# Designing a nanobody against a bacterial DUF2200 domain-containing protein

This site on a bacterial DUF2200 domain-containing protein mixes small hydrophobic side chains with serines, an asparagine and charged groups, spread over helices and loops. A binder has to cover the nonpolar surface while leaving the polar groups either a partner or access to water.

Target sequence: MEKHRIYSVSVASVYPHYVAKAEKKGRTKAEVDEIICWLTGYGPQALDDQLAKNTSLENFFAQAPRMNPSRSLITGVICGVRVEEIQDTTMREIRYLDKLIDELAKGKAMDKILRK

Starting nanobody (VHH): QVQLVESGGGMVQPGGSLRLSCAASGFTFRIYYMSWVRRAPGKGPEWVSYINHNGDLIDYADSVKGRFTISRDNAKNTLYLQMNSLKPEDTALYYCAREAYTSDGLEIDIWGQGTQVTVSS

Here is the predicted structure of the unmutated complex.
Amino acid sequence: MEKHRIYSVSVASVYPHYVAKAEKKGRTKAEVDEIICWLTGYGPQALDDQLAKNTSLENFFAQAPRMNPSRSLITGVICGVRVEEIQDTTMREIRYLDKLIDELAKGKAMDKILRK
Amino acid sequence: QVQLVESGGGMVQPGGSLRLSCAASGFTFRIYYMSWVRRAPGKGPEWVSYINHNGDLIDYADSVKGRFTISRDNAKNTLYLQMNSLKPEDTALYYCAREAYTSDGLEIDIWGQGTQVTVSS
Repeated sequence: MEKHRIYSVSVASVYPHYVAKAEKKGRTKAEVDEIICWLTGYGPQALDDQLAKNTSLENFFAQAPRMNPSRSLITGVICGVRVEEIQDTTMREIRYLDKLIDELAKGKAMDKILRK
Repeated sequence: QVQLVESGGGMVQPGGSLRLSCAASGFTFRIYYMSWVRRAPGKGPEWVSYINHNGDLIDYADSVKGRFTISRDNAKNTLYLQMNSLKPEDTALYYCAREAYTSDGLEIDIWGQGTQVTVSS
């Protein structure tokens, strides 16, 4: 039930929370956007279009131009679970993003966040 | 300022109907999950129903399924609960609530003050 509800959350409702989390730690909206674009392959305009359309998290990732293959290098704990152990593809994509924004807020350098 | 204001409560006999409204202001209503939660006398909060931002995902507690209908009007920033076939056990203070996604999942972050529904003979 909770997993299904999260998939239907509007990305537009989550995005301001990511920006606020980053800005409270002296990081920037531009860095949040760079992380999202790196992860999903959306360009900046395409990201803005998805936010304006009020796209669900599930559809946001499903419609992504190209989910970055290096995302499989993302490891560690977010929300009490290890992201590399998540089996459900949609939940894993959501938690990858949560993890990267958490790293940004904790002061990690962009070149370490954006796995190669 | 973020605000949720419920209305439409009152006293009805068993089998009756009521329609609750919740007027939202101070935030972008149309992008959030909304829910109804009720608190019966001497009880803790009980989730009643939720509706996602565009209304394409809705669920109900088993105790109200088939009798209650949640809906929203994003143009009017208003959440509704149509309550039919009311029973005495539906007597409670009914709260409108906003849910927001956090790293802990969807959680209620804004509550209204509630509107009283009393079902008795």

All structures here are computer models, and all binding outcomes are predicted from them rather than measured. Residues are numbered sequentially along each chain, not by an antibody scheme.

In the starting model, binder Tyr33, Tyr50 and Leu106 surround target Arg5, which forms a salt bridge with binder Glu99. Binder Tyr101 lies against target Ile6, Val9 and Val14 and hydrogen-bonds to Arg95 and Asp98. Residues from CDR1 and CDR2 cover target Ser8, Ser10, Ala12, Ser13 and Asn54. Each candidate is made from, and compared with, the incumbent, meaning the best design so far.

## Candidate 1: R30S

R30S in CDR1 leaves predicted binding essentially unchanged. Binder Arg30 hydrogen-bonds to target Asn54 through its backbone, whereas serine only grazes that residue. Next door, binder Ile31 loses its contact with Asn54 but gains a backbone hydrogen bond to target Ser10, which may offset the losses. The starting design remains the incumbent.

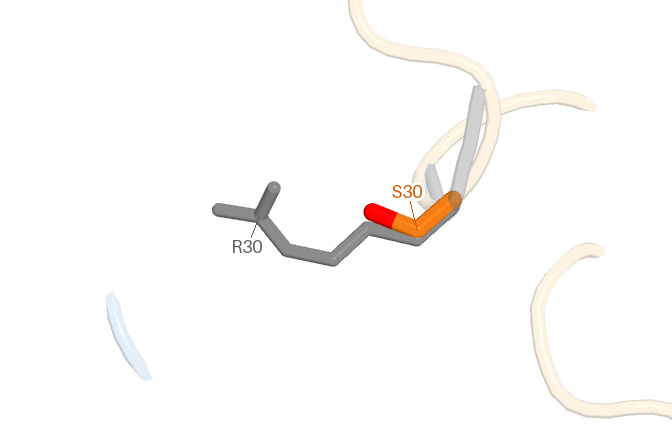
R30S, with the old side chain gray and the new one orange; target residues, blue in the close-ups, are too distant to appear here. Throughout, dashed lines are the polar contacts of just the one model drawn; a bond that most other predictions lack is treated as absent in the text.

## Candidate 2: L106Y

With L106Y in CDR3, predicted binding is much weaker. Binder Leu106 rests against target Arg5 and Val9, and the tyrosine variant cannot be placed reliably on the target. A larger, rigid ring may not fit the space that leucine occupies, so leucine stays.

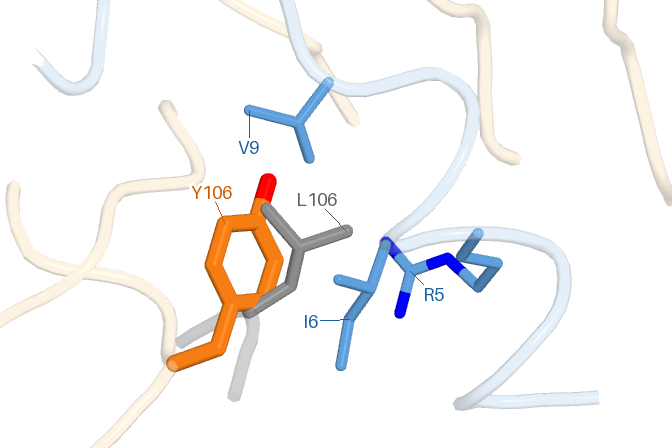
L106Y overlaid on the incumbent's pose, with target Arg5, Ile6 and Val9.

## Candidate 3: S103G

Predicted binding is improved by S103G in CDR3. Serine and glycine make the same backbone hydrogen bond to target Arg95, so the contacts do not explain the gain. Glycine may let the loop adopt a more comfortable conformation or relieve crowding. This candidate becomes the incumbent.

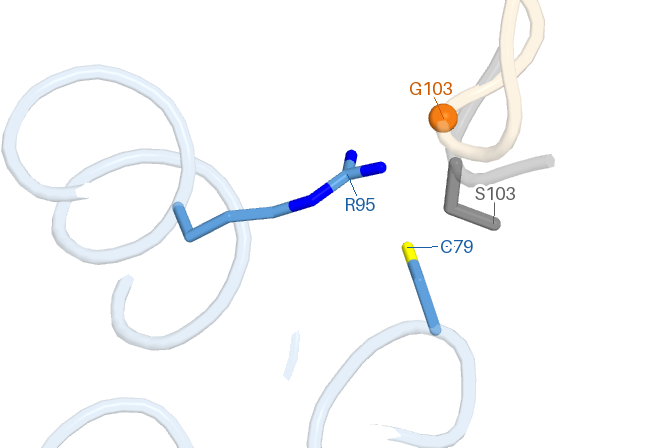
S103G beside target Cys79 and Arg95.

## Candidate 4: R30K

R30K is expected to hurt binding. Lysine keeps the positive charge, but the backbone hydrogen bond to target Asn54 gives way to a marginal contact, and binder His53 also stops resting against Asn54. Unlike serine at this position, lysine brings no new bond elsewhere, which may account for the difference. The substitution is dropped.

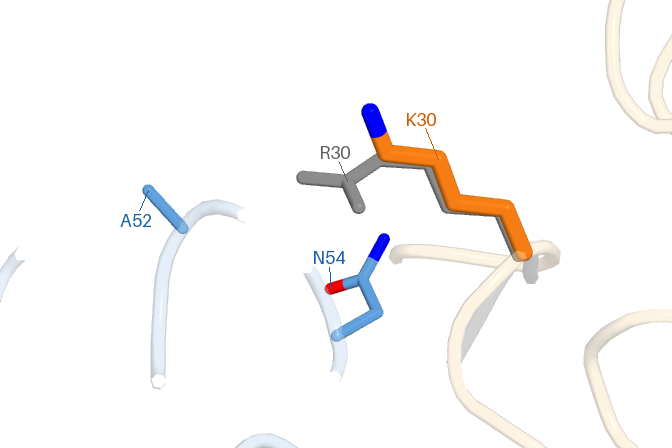
R30K near target Ala52 and Asn54.

## Candidate 5: R30S

R30S, now on the S103G background, again makes no appreciable difference to predicted binding. The same exchange occurs: binder residue 30 loses its backbone bond to target Asn54, while binder Ile31 trades its Asn54 contact for a backbone bond to target Ser10. The arginine side chain therefore seems dispensable, though the incumbent keeps it.

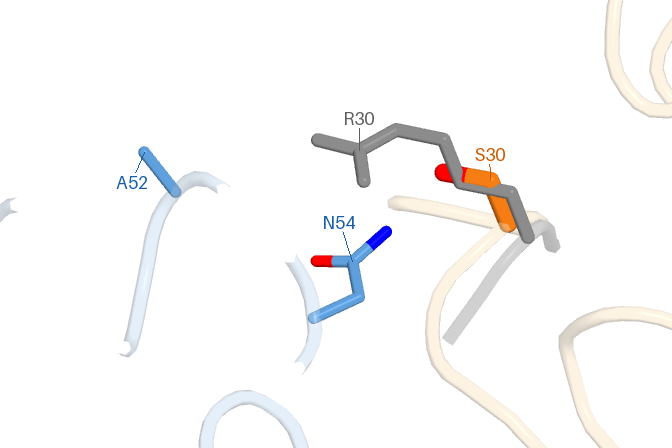
R30S near target Ala52 and Asn54.

## Candidate 6: Y101R

Y101R in CDR3 sharply reduces predicted binding. Binder Tyr101 covers target Ile6, Val9 and Val14 and hydrogen-bonds to Arg95 and Asp98, while the arginine variant has no dependable bound model. Arginine could in principle pair with Asp98, but it would probably bring charge onto a hydrophobic patch and close to Arg95. Tyrosine is retained.

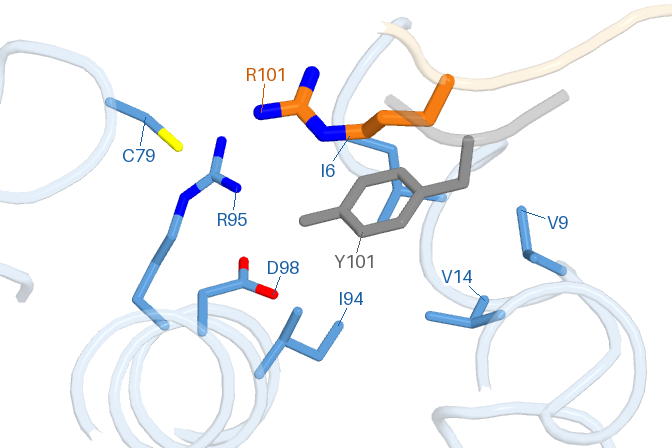
Y101R overlaid on the incumbent's pose, among target Ile6, Val9, Val14, Arg95 and Asp98.

## Candidate 7: Y33F

Predicted binding is stronger with Y33F in CDR1. Removing the hydroxyl costs a hydrogen bond to the backbone of target Arg5, but the ring still lies against Arg5, Ser8 and Val9. Elsewhere, binder Asn52 gains a hydrogen bond to the backbone of target Ser8, and binder Tyr101 gains contact with target His17.

A buried hydroxyl must give up its bonds to water, so its interface bond need not be a net benefit. Its removal may also let the neighboring loops settle better. The incumbent is now Y33F/S103G.

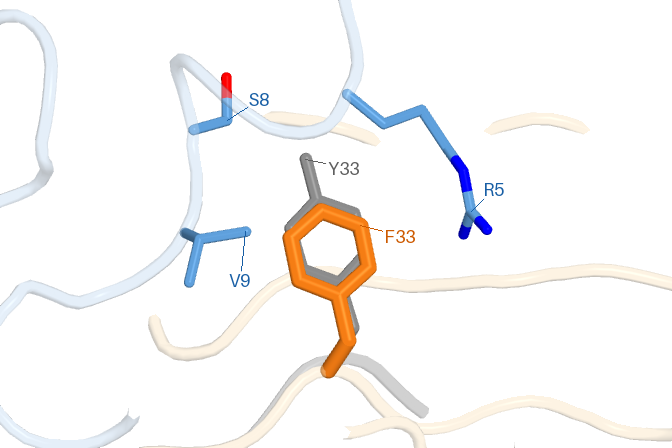
Y33F with target Arg5, Ser8 and Val9.

## Candidate 8: Y101P

Y101P makes predicted binding far weaker. In the incumbent, Tyr101 meets target Ile6, Val14 and His17 and still hydrogen-bonds to Arg95 and Asp98. The proline variant's placement is too uncertain to assign contacts. Proline lacks both the aromatic surface and the hydroxyl, and it may also distort CDR3. It is not carried forward.

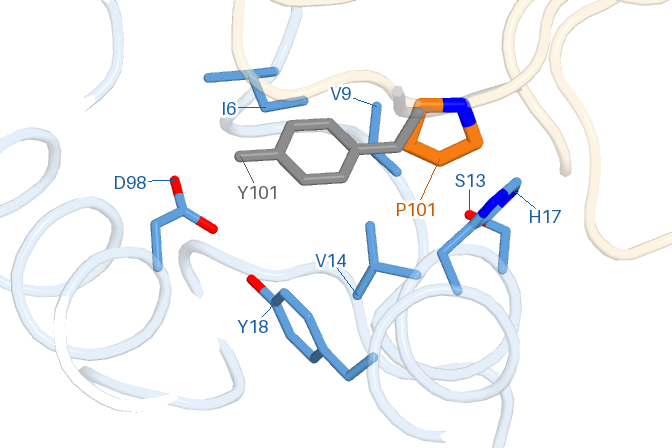
Y101P with nearby target residues, including Ile6, Val9, Val14, His17 and Asp98.

## Candidate 9: D104R

Predicted binding is about the same after D104R in CDR3. In this incumbent, binder Asp104 supplies a backbone hydrogen bond to target Arg95. Arginine preserves it and adds contact with target Cys79. Tolerance of a charge reversal suggests that the backbone matters more here than the side chain. The incumbent stands.

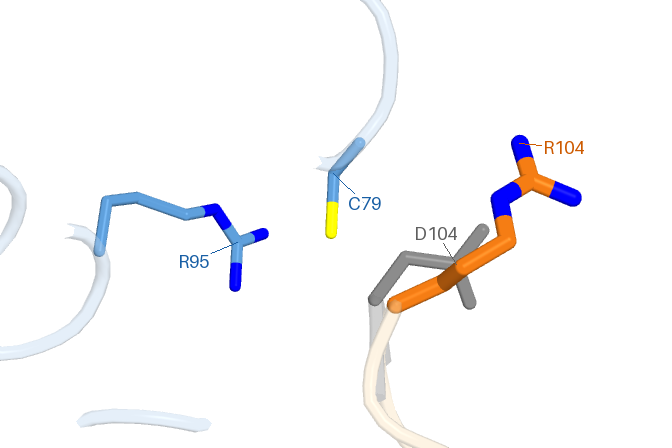
D104R beside target Cys79 and Arg95.

## Candidate 10: G103Y

G103Y reduces predicted binding. By this stage, binder Gly103 only brushes target His17, Cys79, Arg95 and Asp98. Tyrosine reaches target Lys21, but binder Tyr101 loses its His17 contact and binder Asp104 loses its backbone bond to Arg95. Since glycine also outperforms serine, a plausible reading is that a side chain here interferes with how the loop sits. Glycine stays.

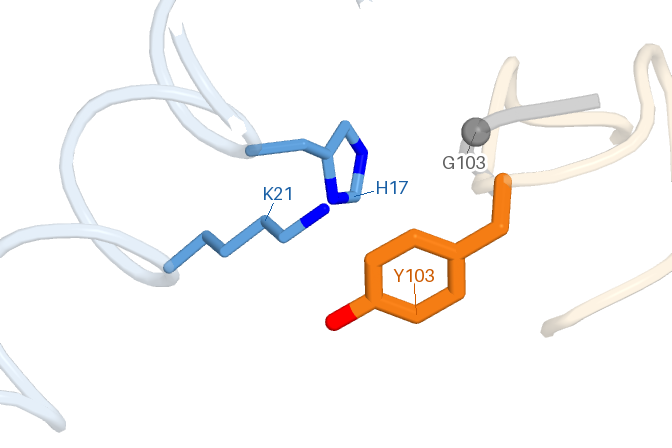
G103Y with target His17 and Lys21.

## Candidate 11: D104E

D104E is expected to neither help nor hurt appreciably. Like arginine, glutamate keeps the backbone hydrogen bond to target Arg95 and extends to target Cys79. That added contact brings no evident benefit with either charge, and the binder keeps Asp104.

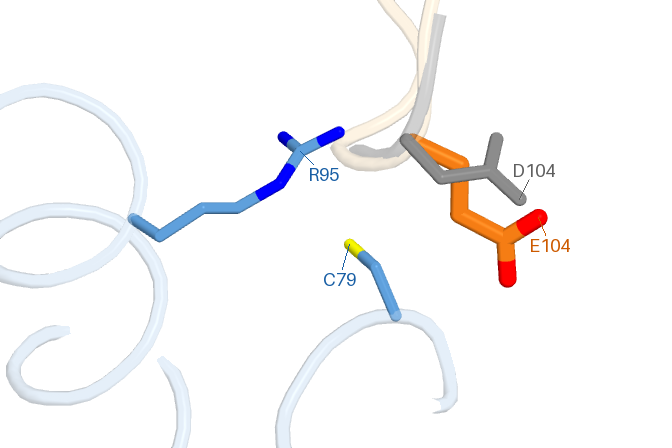
D104E beside target Cys79 and Arg95.

## Candidate 12: Y50R

Y50R in CDR2 leaves predicted binding greatly reduced. Binder Tyr50 lies against target Arg5, a suitable pairing because aromatic rings interact well with arginine's flat, cationic end. No trustworthy arrangement emerges for the variant. Loss of the ring and repulsion between the arginines are both possible causes, and the substitution is discarded.

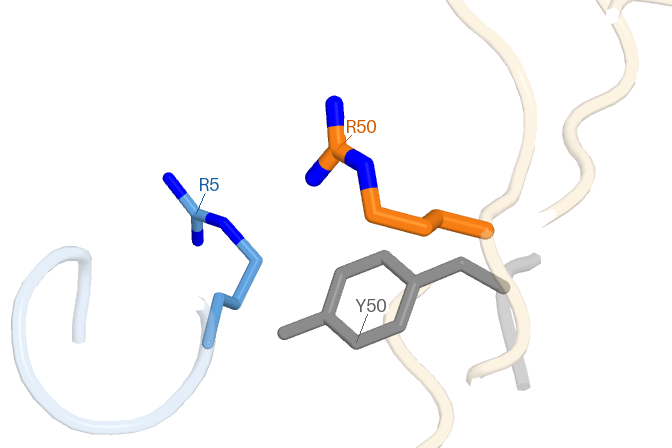
Y50R with target Arg5.

## Candidate 13: F33M

With F33M, predicted binding is much weaker. Binder Phe33 fits against target Arg5, Ser8 and Val9, whereas methionine makes only glancing contact with Arg5 and Val9. A new contact between binder Tyr101 and target Asp98 does not compensate. Both tyrosine and phenylalanine fill this spot, so it appears to need a flat ring as well as hydrophobicity. Phe33 is kept.

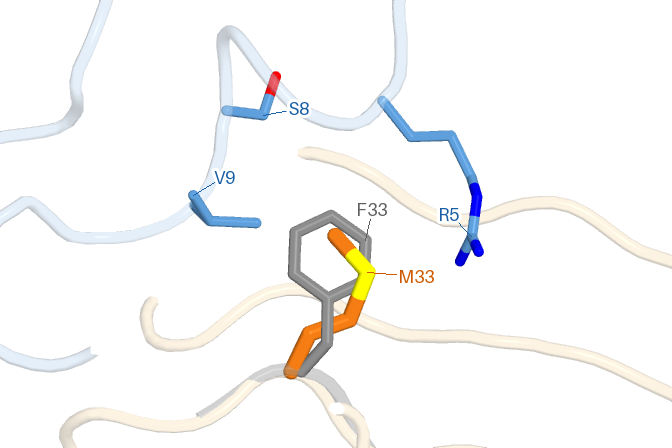
F33M with target Arg5, Ser8 and Val9.

## Candidate 14: L106I

L106I is expected to hurt binding badly. Leucine contacts target Arg5 and Val9, but its isomer yields no reliable complex. Isoleucine branches closer to the backbone, which may spoil the fit or shift the loop. Together with the tyrosine result, this points to a need for leucine's particular shape, and the incumbent is unchanged.

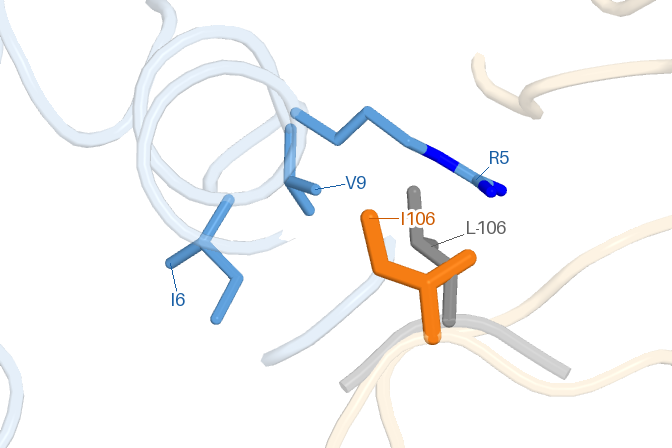
L106I with target Arg5, Ile6 and Val9.

## Candidate 15: Y50N

Predicted binding is far weaker with Y50N. The ring that meets target Arg5 is replaced by a short, neutral amide, and the variant cannot be positioned with confidence. Because asparagine adds no charge, repulsion alone cannot explain this position's sensitivity, and the missing aromatic surface is the likelier common cause. The binder retains Tyr50.

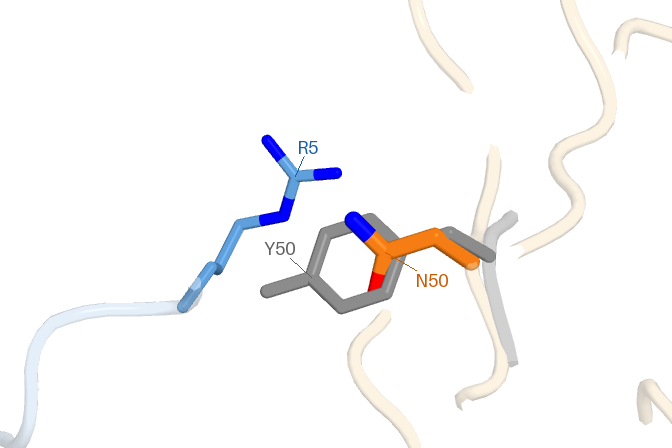
Y50N with target Arg5.

## Candidate 16: Y50K

Y50K strongly reduces predicted binding. Lysine substitutes a flexible, positive chain for the ring beside target Arg5, and the bound arrangement is again uncertain. The result fits the inference that the ring matters, with like charges possibly adding a penalty. The incumbent stays.

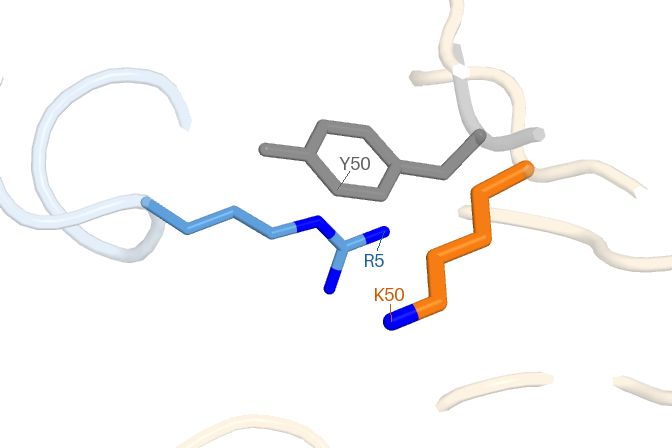
Y50K with target Arg5.

## The resulting design: Y33F/S103G

The best design overall carries Y33F/S103G. Its predicted binding is much stronger than that of the starting nanobody, and confidence in its modelled interface is moderate.

Final sequence: QVQLVESGGGMVQPGGSLRLSCAASGFTFRIYFMSWVRRAPGKGPEWVSYINHNGDLIDYADSVKGRFTISRDNAKNTLYLQMNSLKPEDTALYYCAREAYTGDGLEIDIWGQGTQVTVSS

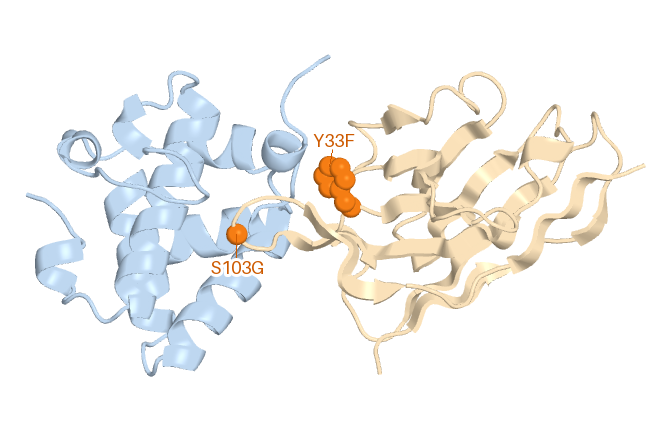
The whole final complex, with the target pale blue, the binder pale orange and the Y33F/S103G positions as orange spheres.

## What this target wants from a binder

The predictions favor a closely fitted, largely aromatic enclosure for target Arg5 and neighboring Val9. On the binder, that means phenylalanine at 33, tyrosine at 50 and leucine at 106. They also favor tyrosine at 101, which can cover target Ile6, Val14 and His17 while hydrogen-bonding to Arg95 and Asp98. Binder Glu99 supplies a salt bridge to target Arg5, and binder Asn52 and His53 bond to the target backbone, but no substitution tests their importance.

In CDR3, the predictions prefer glycine at 103 to serine or tyrosine. Binder position 104 bonds through its backbone and accepts either charge. In CDR1, position 30 accepts arginine or serine, although lysine is expected to hurt.

The changes to avoid, on these predictions, are replacing the rings at binder positions 33, 50 and 101 with nonaromatic side chains, altering the shape of Leu106, and adding bulk at 103. Both favorable substitutions remove atoms, while longer side chains that reach target Cys79 or Lys21 bring no predicted gain. A new contact is best judged together with what happens to the rest of the interface.